A tryptophan stands on a short helix of the DNA polymerase III chi subunit from Oleispira, just ahead of a loop bearing a phenylalanine, an isoleucine and a proline. This subunit was the target for a minibinder of 71 residues. Every effect described here rests on how a structure predictor scored the interface, so both structures and outcomes were computed rather than measured.

Target sequence: MTDIDFYILSAQEPQQRLDFACRLVEKAYRSRCKVYVHFDSEIQAKTFDELLWSYRDNSFIPHGLVASDALEDNCPVHIGFGDQQPPHFDVLLNLATEIPSTFARHKRLLEIVIQQDAVLTSTRLHYKFYKERGYPINNIDMRISD

Starting binder: MTLKEFYDAISNYAGDDEILKELLYTLLFAGFTLELSGGEIIIKKKHPMKKAEKYSNFLKEKYGIEAKIKQ

Co-folded model of the target and the binder:
């Protein structure tokens, strides 16, 4: 059964959500997981692809777009959108307003919440969807410092 | 040379150096063509050099490898 993590940030800006997404991708990659990152649109997917390229000066995360002709079986991180099929099912990082129809095939699903109305609305709908279907949900409240 | 052959060539070139391997795979999956010969890396430009600058700087600083650009 898919394990679902909700990361709850104090951040309010969409760029901060994407910056945190890069950190989650790196964490999962360093744990030897394959990661599929899902967006609503091609423009959003291309933007994230470029962000991962320059994410941190000493961090090199191999990645590519799902539609690329690259080495699909060997690429540990893929970025897709819309109705594209994920190439692997270890970790899904969902940054779309819709839940991908293939979500339940993944071992883990990650959601990122920021304090912006559009994201709050969509991620509340996602939370309700998972909870009503009995998925285990772990809430990780990053607004609370230690 | 097929993309799989490039992937395997990178693994052989980098050996046990995981950081170098990851750097080179990132360039390959971004669509750069790499020639790995002796102590040289030749990058055939497919994207603006600005996007590859951090990688070129890291190669020079950490490994003493000059990354040459070809059209």
């Amino acid at each position: 059964m898919t394990d679902i993590d909700f990361y709850i940030l104090s951040a309010q800006e969409p760029q901060q959500r994407l910056d945190f997404a890069c950190r989650l991708v790196e964490k999962a990659y360093r744990s030897r997981c394959k990661v599929y990152v899902h967006f609503d649109s091609e423009i959003q997917a291309k933007t994230f692809d470029e962000l991962l390229w320059s994410y941190r000066d000493n961090s090199f995360i191999p990645h590519g777009l799902v539609a690329s002709d690259a080495l699909e079986d060997n690429c540990p991180v893929h970025i897709g959108f819309g109705d594209q099929q994920p190439p692997h099912f270890d970790v899904l990082l969902n940054l779309a307003t819709e839940i991908p129809s293939t979500f339940a095939r993944h071992k883990r699903l990650l959601e990122i919440v920021i304090q912006q109305d559009a994201v709050l609305t969509s991620t509340r709908l996602h939370y309700k969807f998972y909870k009503e279907r009995g998925y285990p949900i772990n809430n990780i409240d990053m607004r609370i410092s230690d | 040379m097929t993309l799989k052959e490039f992937y395997d060539a990178i693994s052989n070139y980098a050996g046990d150096d995981e950081i170098l391997k990851e750097l080179l795979y990132t360039l390959l999956f971004a669509g750069f063509t790499l020639e790995l010969s002796g102590g040289e890396i030749i990058i055939k430009k497919k994207h603006p050099m600005k996007k590859a600058e951090k990688y070129s700087n890291f190669l020079k600083e950490k490994y003493g490898i000059e990354a040459k650009i070809k059209q």

Each step mutated the best design so far, called the parent. The starting binder could not be placed on the target with confidence.

Step 1 changed F to S at position 58, in the binder's third helix, and was predicted to impair binding. A large aromatic ring gave way to a small polar group, but neither design had a reliable pose, so no contact could be blamed.

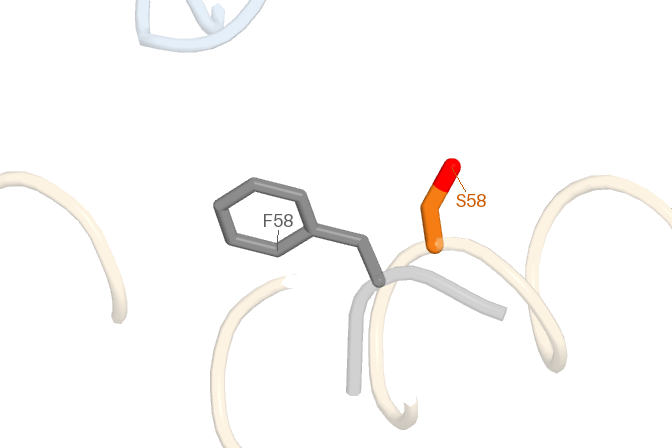
F to S at binder position 58, with the old binder laid onto the new pose and no target residue near enough to draw; close-ups show old side chains in gray, new ones in orange and target residues in blue. Dashes in these pictures mark polar contacts in a single prediction; only those that persist from model to model count as bonds in the text.

In step 2, L to F at position 23, in the second helix, was inferior by the score. The side chain stayed hydrophobic while growing bulkier, and the binder's placement remained too uncertain to explain the result.

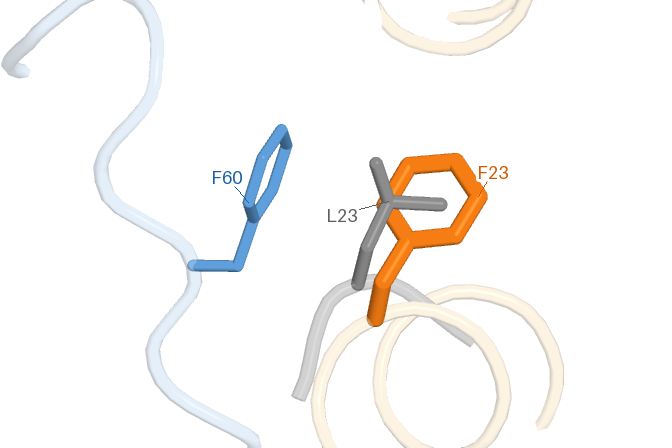
L to F at binder position 23, with target F60.

Step 3 tried T to H at position 26 of the same helix, and the variant was less likely to bind, by the model. A small branched residue became a polar ring, again without a trustworthy pose. The starting design remained the parent.

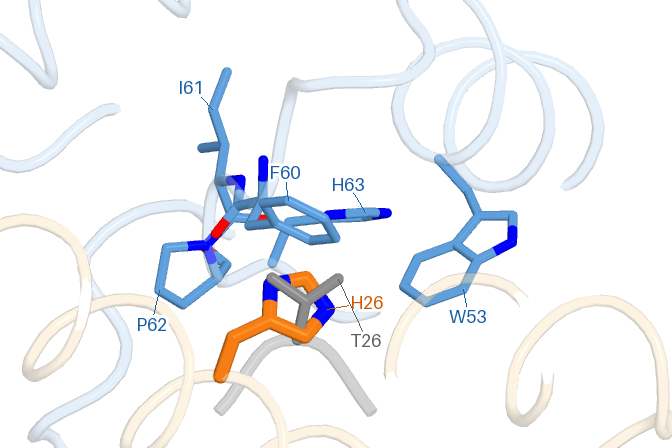
T to H at binder position 26, with target W53, F60, I61, P62 and H63.

Step 4, E to D at position 53 in the third helix, was predicted to boost binding greatly and gave a new parent. The mutation kept the negative charge and removed one methylene. Binder D53 made no steady contact with the target, so the contacts did not explain the gain; an indirect effect on the binder's own shape was one possibility. The design now had a credible pose, with its second and third helices against target W53 and F60.

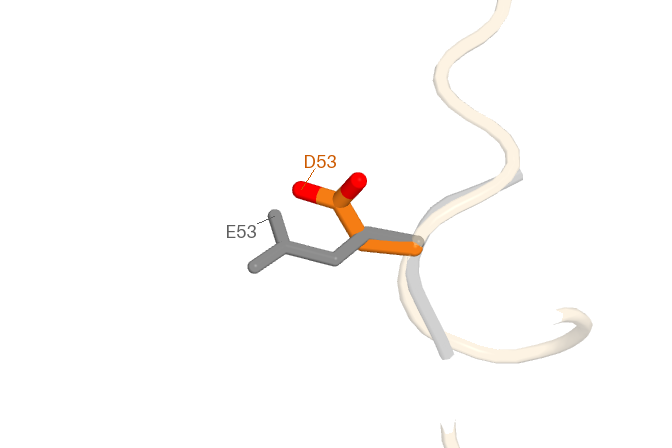
E to D at binder position 53, with no target residue near enough to draw.

Step 5 combined E to P at position 22, in the second helix, with K to T at position 54, in the third. It was far inferior by the score, and the pose became unreliable. Binder E22 had hydrogen-bonded to target Y29, formed a salt bridge with R30 and rested against Y29 and F60. Binder K54 had hydrogen-bonded to the backbone of target W53, Y55, R56 and S59 while lying along D57 and F60. Proline lacks the charge and strains helices, and threonine is too short to replace lysine's reach, so either could have done the damage.

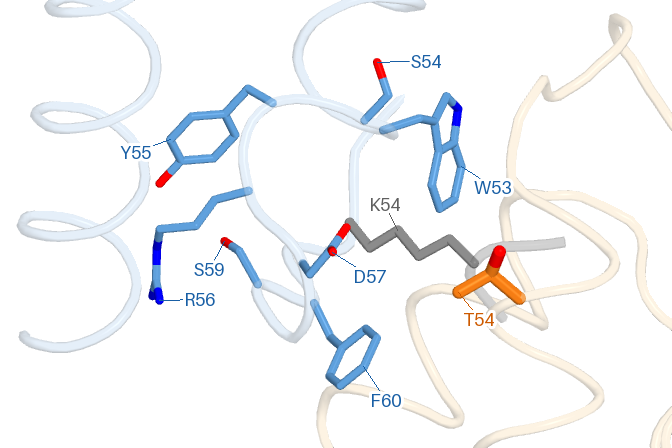
K to T at binder position 54, with target W53, S54, Y55, R56, D57, S59 and F60.

Step 6 paired T to R at position 26 with L to W at position 27, and was predicted to diminish binding sharply. In the parent, both second-helix residues pressed against target W53, and binder T26 also met target I61 and P62. The variant had no dependable pose. Two much larger side chains, one charged, probably overfilled a snug hydrophobic contact, though their shares could not be separated.

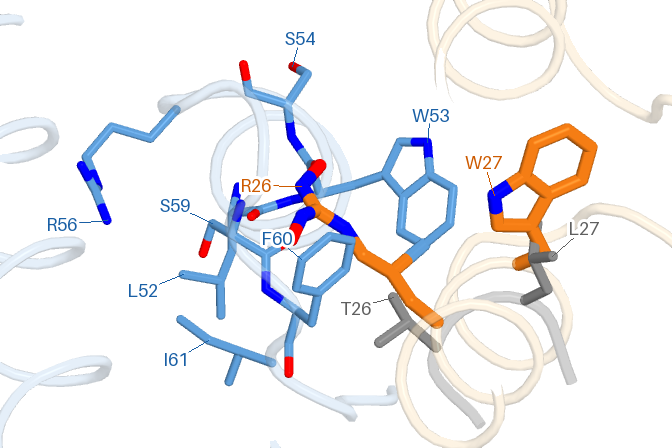
T to R at binder position 26 and L to W at 27, with target L52, W53, S54, R56, S59, F60 and I61.

Step 7 introduced L to F at position 3, in the first helix, and I to L at position 19, in the second. The pair was predicted to improve binding, and both were carried forward. Each kept its partner, position 3 touching target L71 and position 19 target F60, while binder F29 lost its contact with target L71. A better hydrophobic fit was plausible, but the contacts did not show which mutation helped.

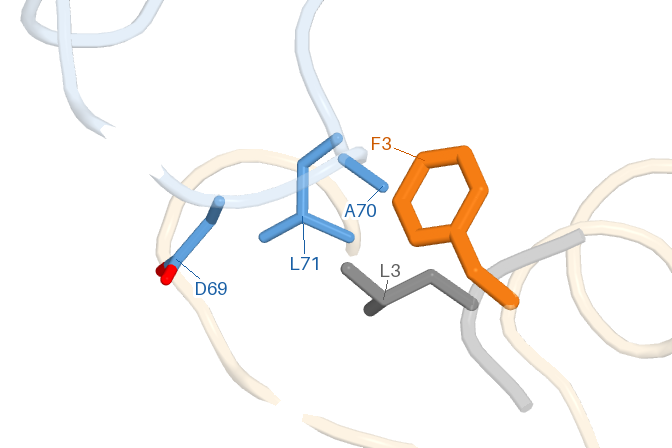
L to F at binder position 3, with target D69, A70 and L71.

With L to A at position 23, step 8 produced a design less likely to bind, by the model. Alanine still touched target F60 but offered the ring less nonpolar surface. Elsewhere, binder K54 lost contact with target D57 and binder F29 gained one with target D73. Since phenylalanine had also fared worse here, albeit in a binder with no settled pose, leucine seemed to be about the right size.

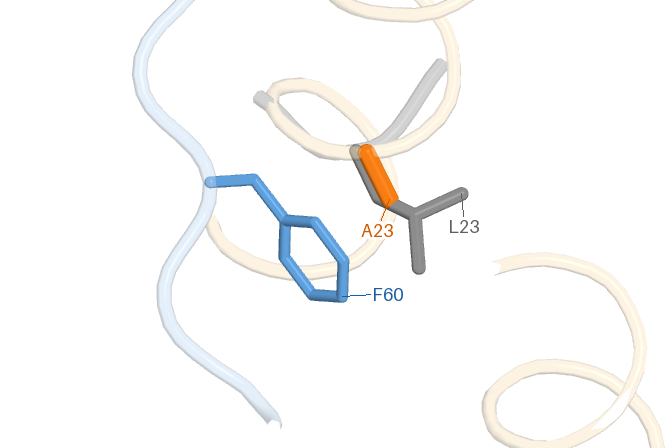
L to A at binder position 23, with target F60.

Step 9 joined S to K at position 11, in the first helix, to E to D at position 22, and left predicted binding about the same. Neither residue at position 11 held a steady target contact. Binder D22 preserved the glutamate's interactions with target Y29, R30 and F60, although binder Y7 slipped away from target N74. The parent was kept.

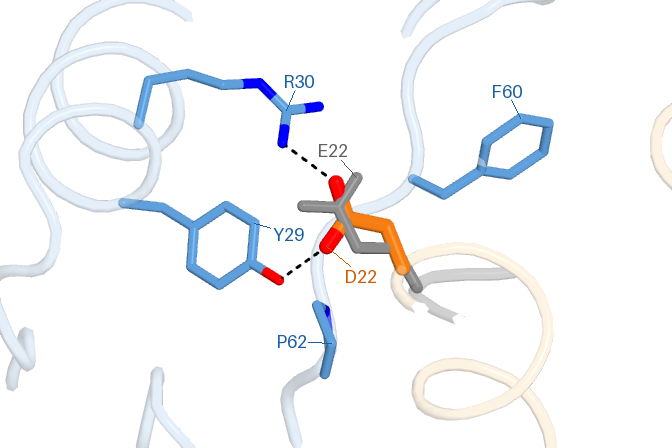
E to D at binder position 22, with target Y29, R30, F60 and P62.

Step 10 made E to D at position 22 alone and was equivalent to the parent by the score. The hydrogen bond to target Y29 and the salt bridge to R30 both survived, suggesting that a carboxylate could serve here at either length.

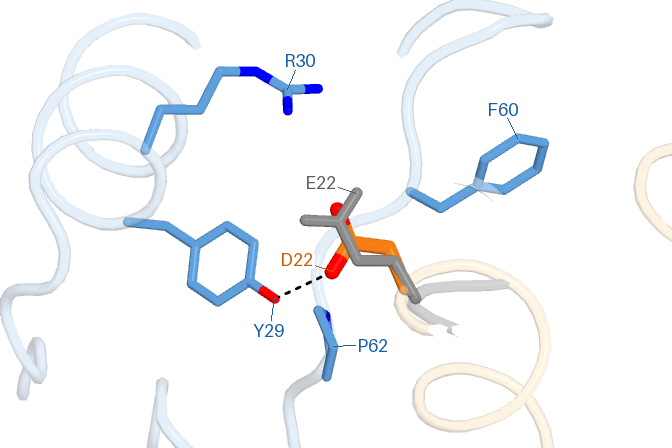
E to D at binder position 22, shown beside target Y29, R30, F60 and P62.

In step 11, Y to K at position 7, in the first helix, came with F to T at position 32, in a loop. The design was far less likely to bind, by the model, and could no longer be placed confidently. Binder Y7 had leaned on target N74, and binder F32 on target W53. The N74 contact had vanished without cost in step 9, which cast suspicion on the ring removed from beside the tryptophan. Losing either aromatic residue might also have unsettled the binder's fold, however.

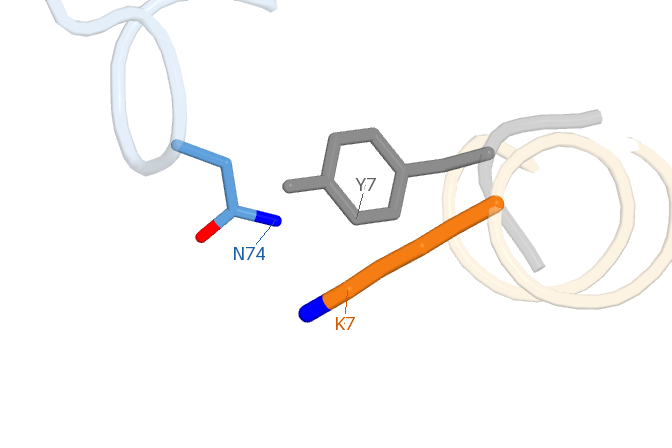
Y to K at binder position 7, with the variant laid onto the earlier design's pose and target N74 drawn.

Step 12, A to L at position 52 in the third helix, was superior by the score and became the parent. Alanine had only grazed target W53, whereas leucine reached far enough to settle against it. Binder F3 also gained a contact with target E72. The likely lesson was that the broad indole ring still had surface for a longer nonpolar side chain to cover.

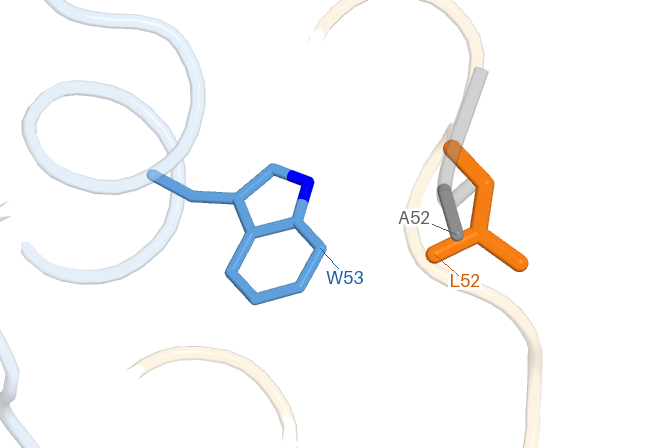
A to L at binder position 52, with target W53.

Step 13 applied E to D at position 22 to this new parent, with no appreciable change in predicted binding. Binder D22 kept its contacts with target Y29 and F60 but lost the salt bridge to R30. Binder T26 gained a hydrogen bond to the backbone of target I61, binder F29 met target L71, and binder Y7 left target N74. Either these shifts balanced out or the salt bridge contributed little.

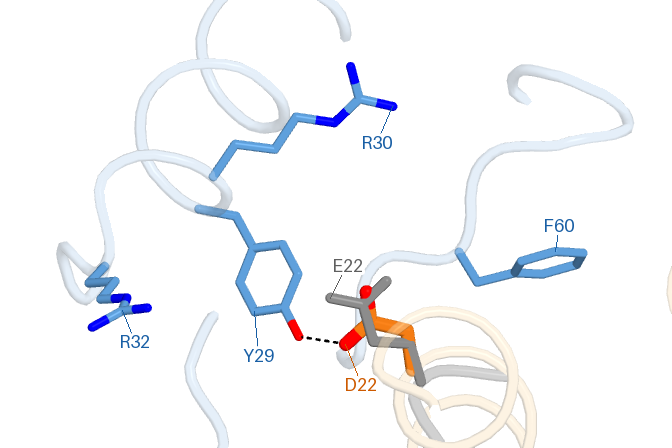
E to D at binder position 22, with target Y29, R30, R32 and F60.

S to K at position 11, tried alone in step 14, was neutral by the score. Like the serine, the lysine found no lasting partner on the target, so its charge apparently went unused.

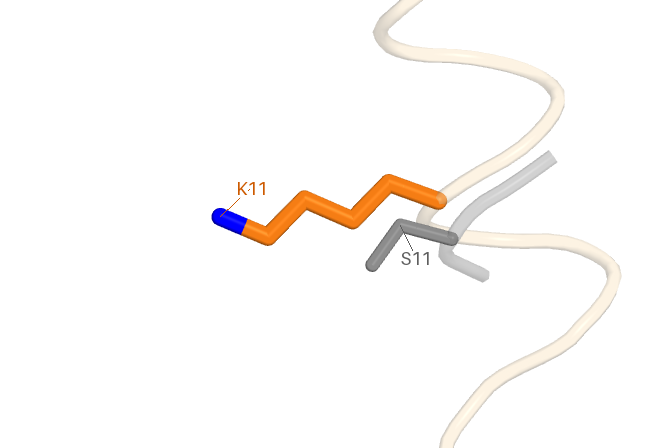
S to K at binder position 11, with no target residue near enough to draw.

Step 15 brought together L to W at position 19 and F to G at position 58, and was predicted to impair binding. Binder W19 stayed against target F60 and added a hydrogen bond to the backbone of target N58. Binder G58, however, lost the phenylalanine's contacts with both of those residues. Removing the ring, and putting flexible glycine in a helix, may have outweighed the new bond. That fitted the poor result for serine in step 1, although the tryptophan could have shared the blame.

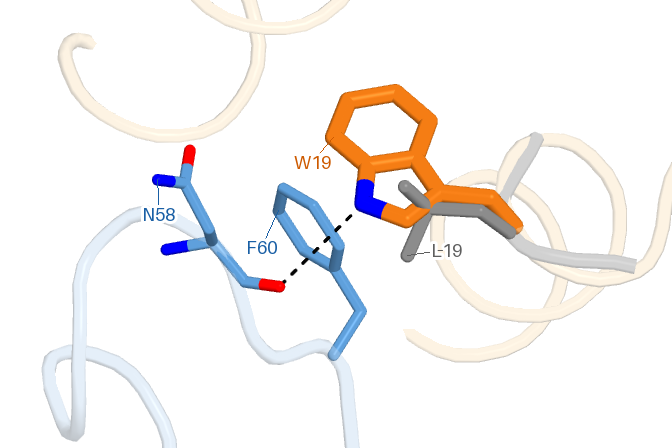
L to W at binder position 19, with target N58 and F60.

After G to N at position 39, in a loop, the step 16 design was about as likely to bind as its parent, by the model. Neither residue engaged the target, and the loop seemed to tolerate a side chain.

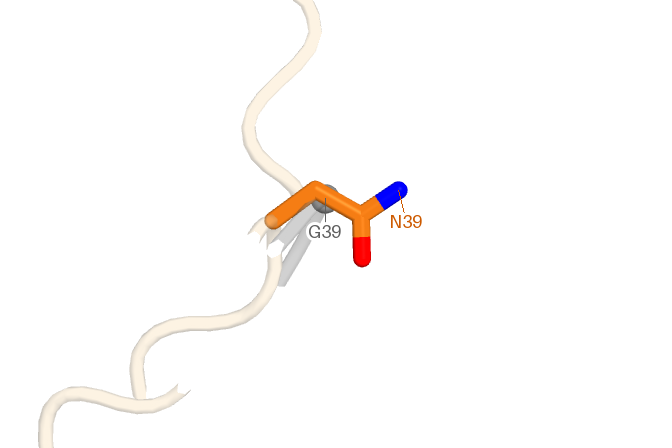
G to N at binder position 39, with no target residue near enough to draw.

Step 17 changed K to I at position 70, in the third strand, and predicted binding held level. Trading a charge for a hydrophobic group probably mattered little because neither had a steady target contact.

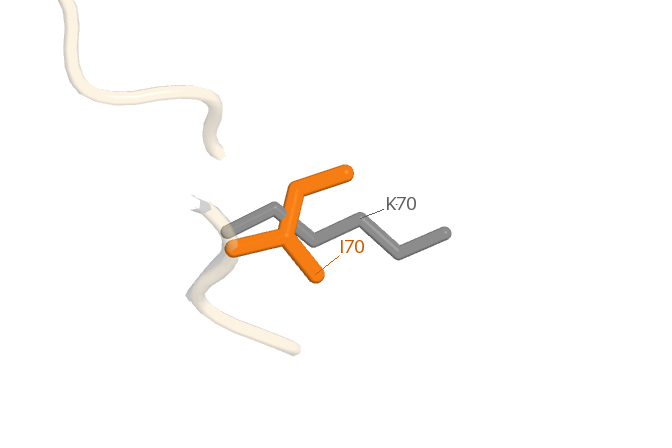
K to I at binder position 70, with no target residue near enough to draw.

Step 18 combined L to I at position 19 with E to D at position 22, and was comparable to the parent by the score. Binder I19 lay against target F60 as leucine had, and binder D22 retained all the glutamate's contacts. Since restoring isoleucine had no evident cost, binder F3 may have supplied the gain in step 7, though it was never tested alone.

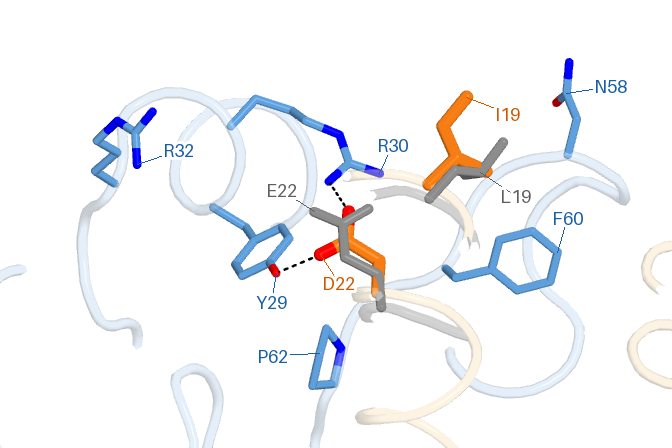
L to I at binder position 19 and E to D at 22, with target Y29, R30, R32, N58, F60 and P62.

The best design was therefore that of step 12, carrying L to F at position 3, I to L at 19, A to L at 52 and E to D at 53. It was far superior to the starting binder by the score, and its interface was predicted with confidence.

Final binder: MTFKEFYDAISNYAGDDELLKELLYTLLFAGFTLELSGGEIIIKKKHPMKKLDKYSNFLKEKYGIEAKIKQ

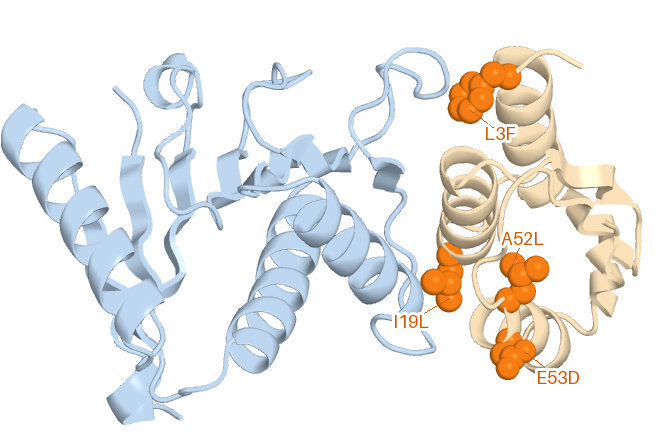
The whole final complex, with the target in pale blue, the binder in pale orange and side chains that differ from the start as orange spheres.

Above all, the predictions favored close, largely nonpolar cover for two target rings. Target W53 was surrounded by binder T26, L27, A30, F32, L52 and Y55, and target F60 by binder L19, L23, Y55 and F58. Position 52 did better with leucine than alanine, position 23 did best with leucine, and position 19 accepted leucine or isoleucine. Binder Y25 and F29 extended this surface over target P62, with F3 and Y7 at the edge.

Around that core, the modelled interface used an acid at binder position 22 facing target Y29 and R30, binder K50 pairing with target D49 and E50, and the long binder K54 bonding to the target's backbone. Aspartate was preferred to glutamate at binder position 53, for reasons the contacts left open. The predictions argued against bulky residues at binder positions 26 and 27 and against stripping the ring from 58. They also disfavored proline at 22 together with a shortened 54, and the joint loss of the aromatics at 7 and 32. The mutations tried at 11, 39 and 70, away from the interface, offered no predicted advantage.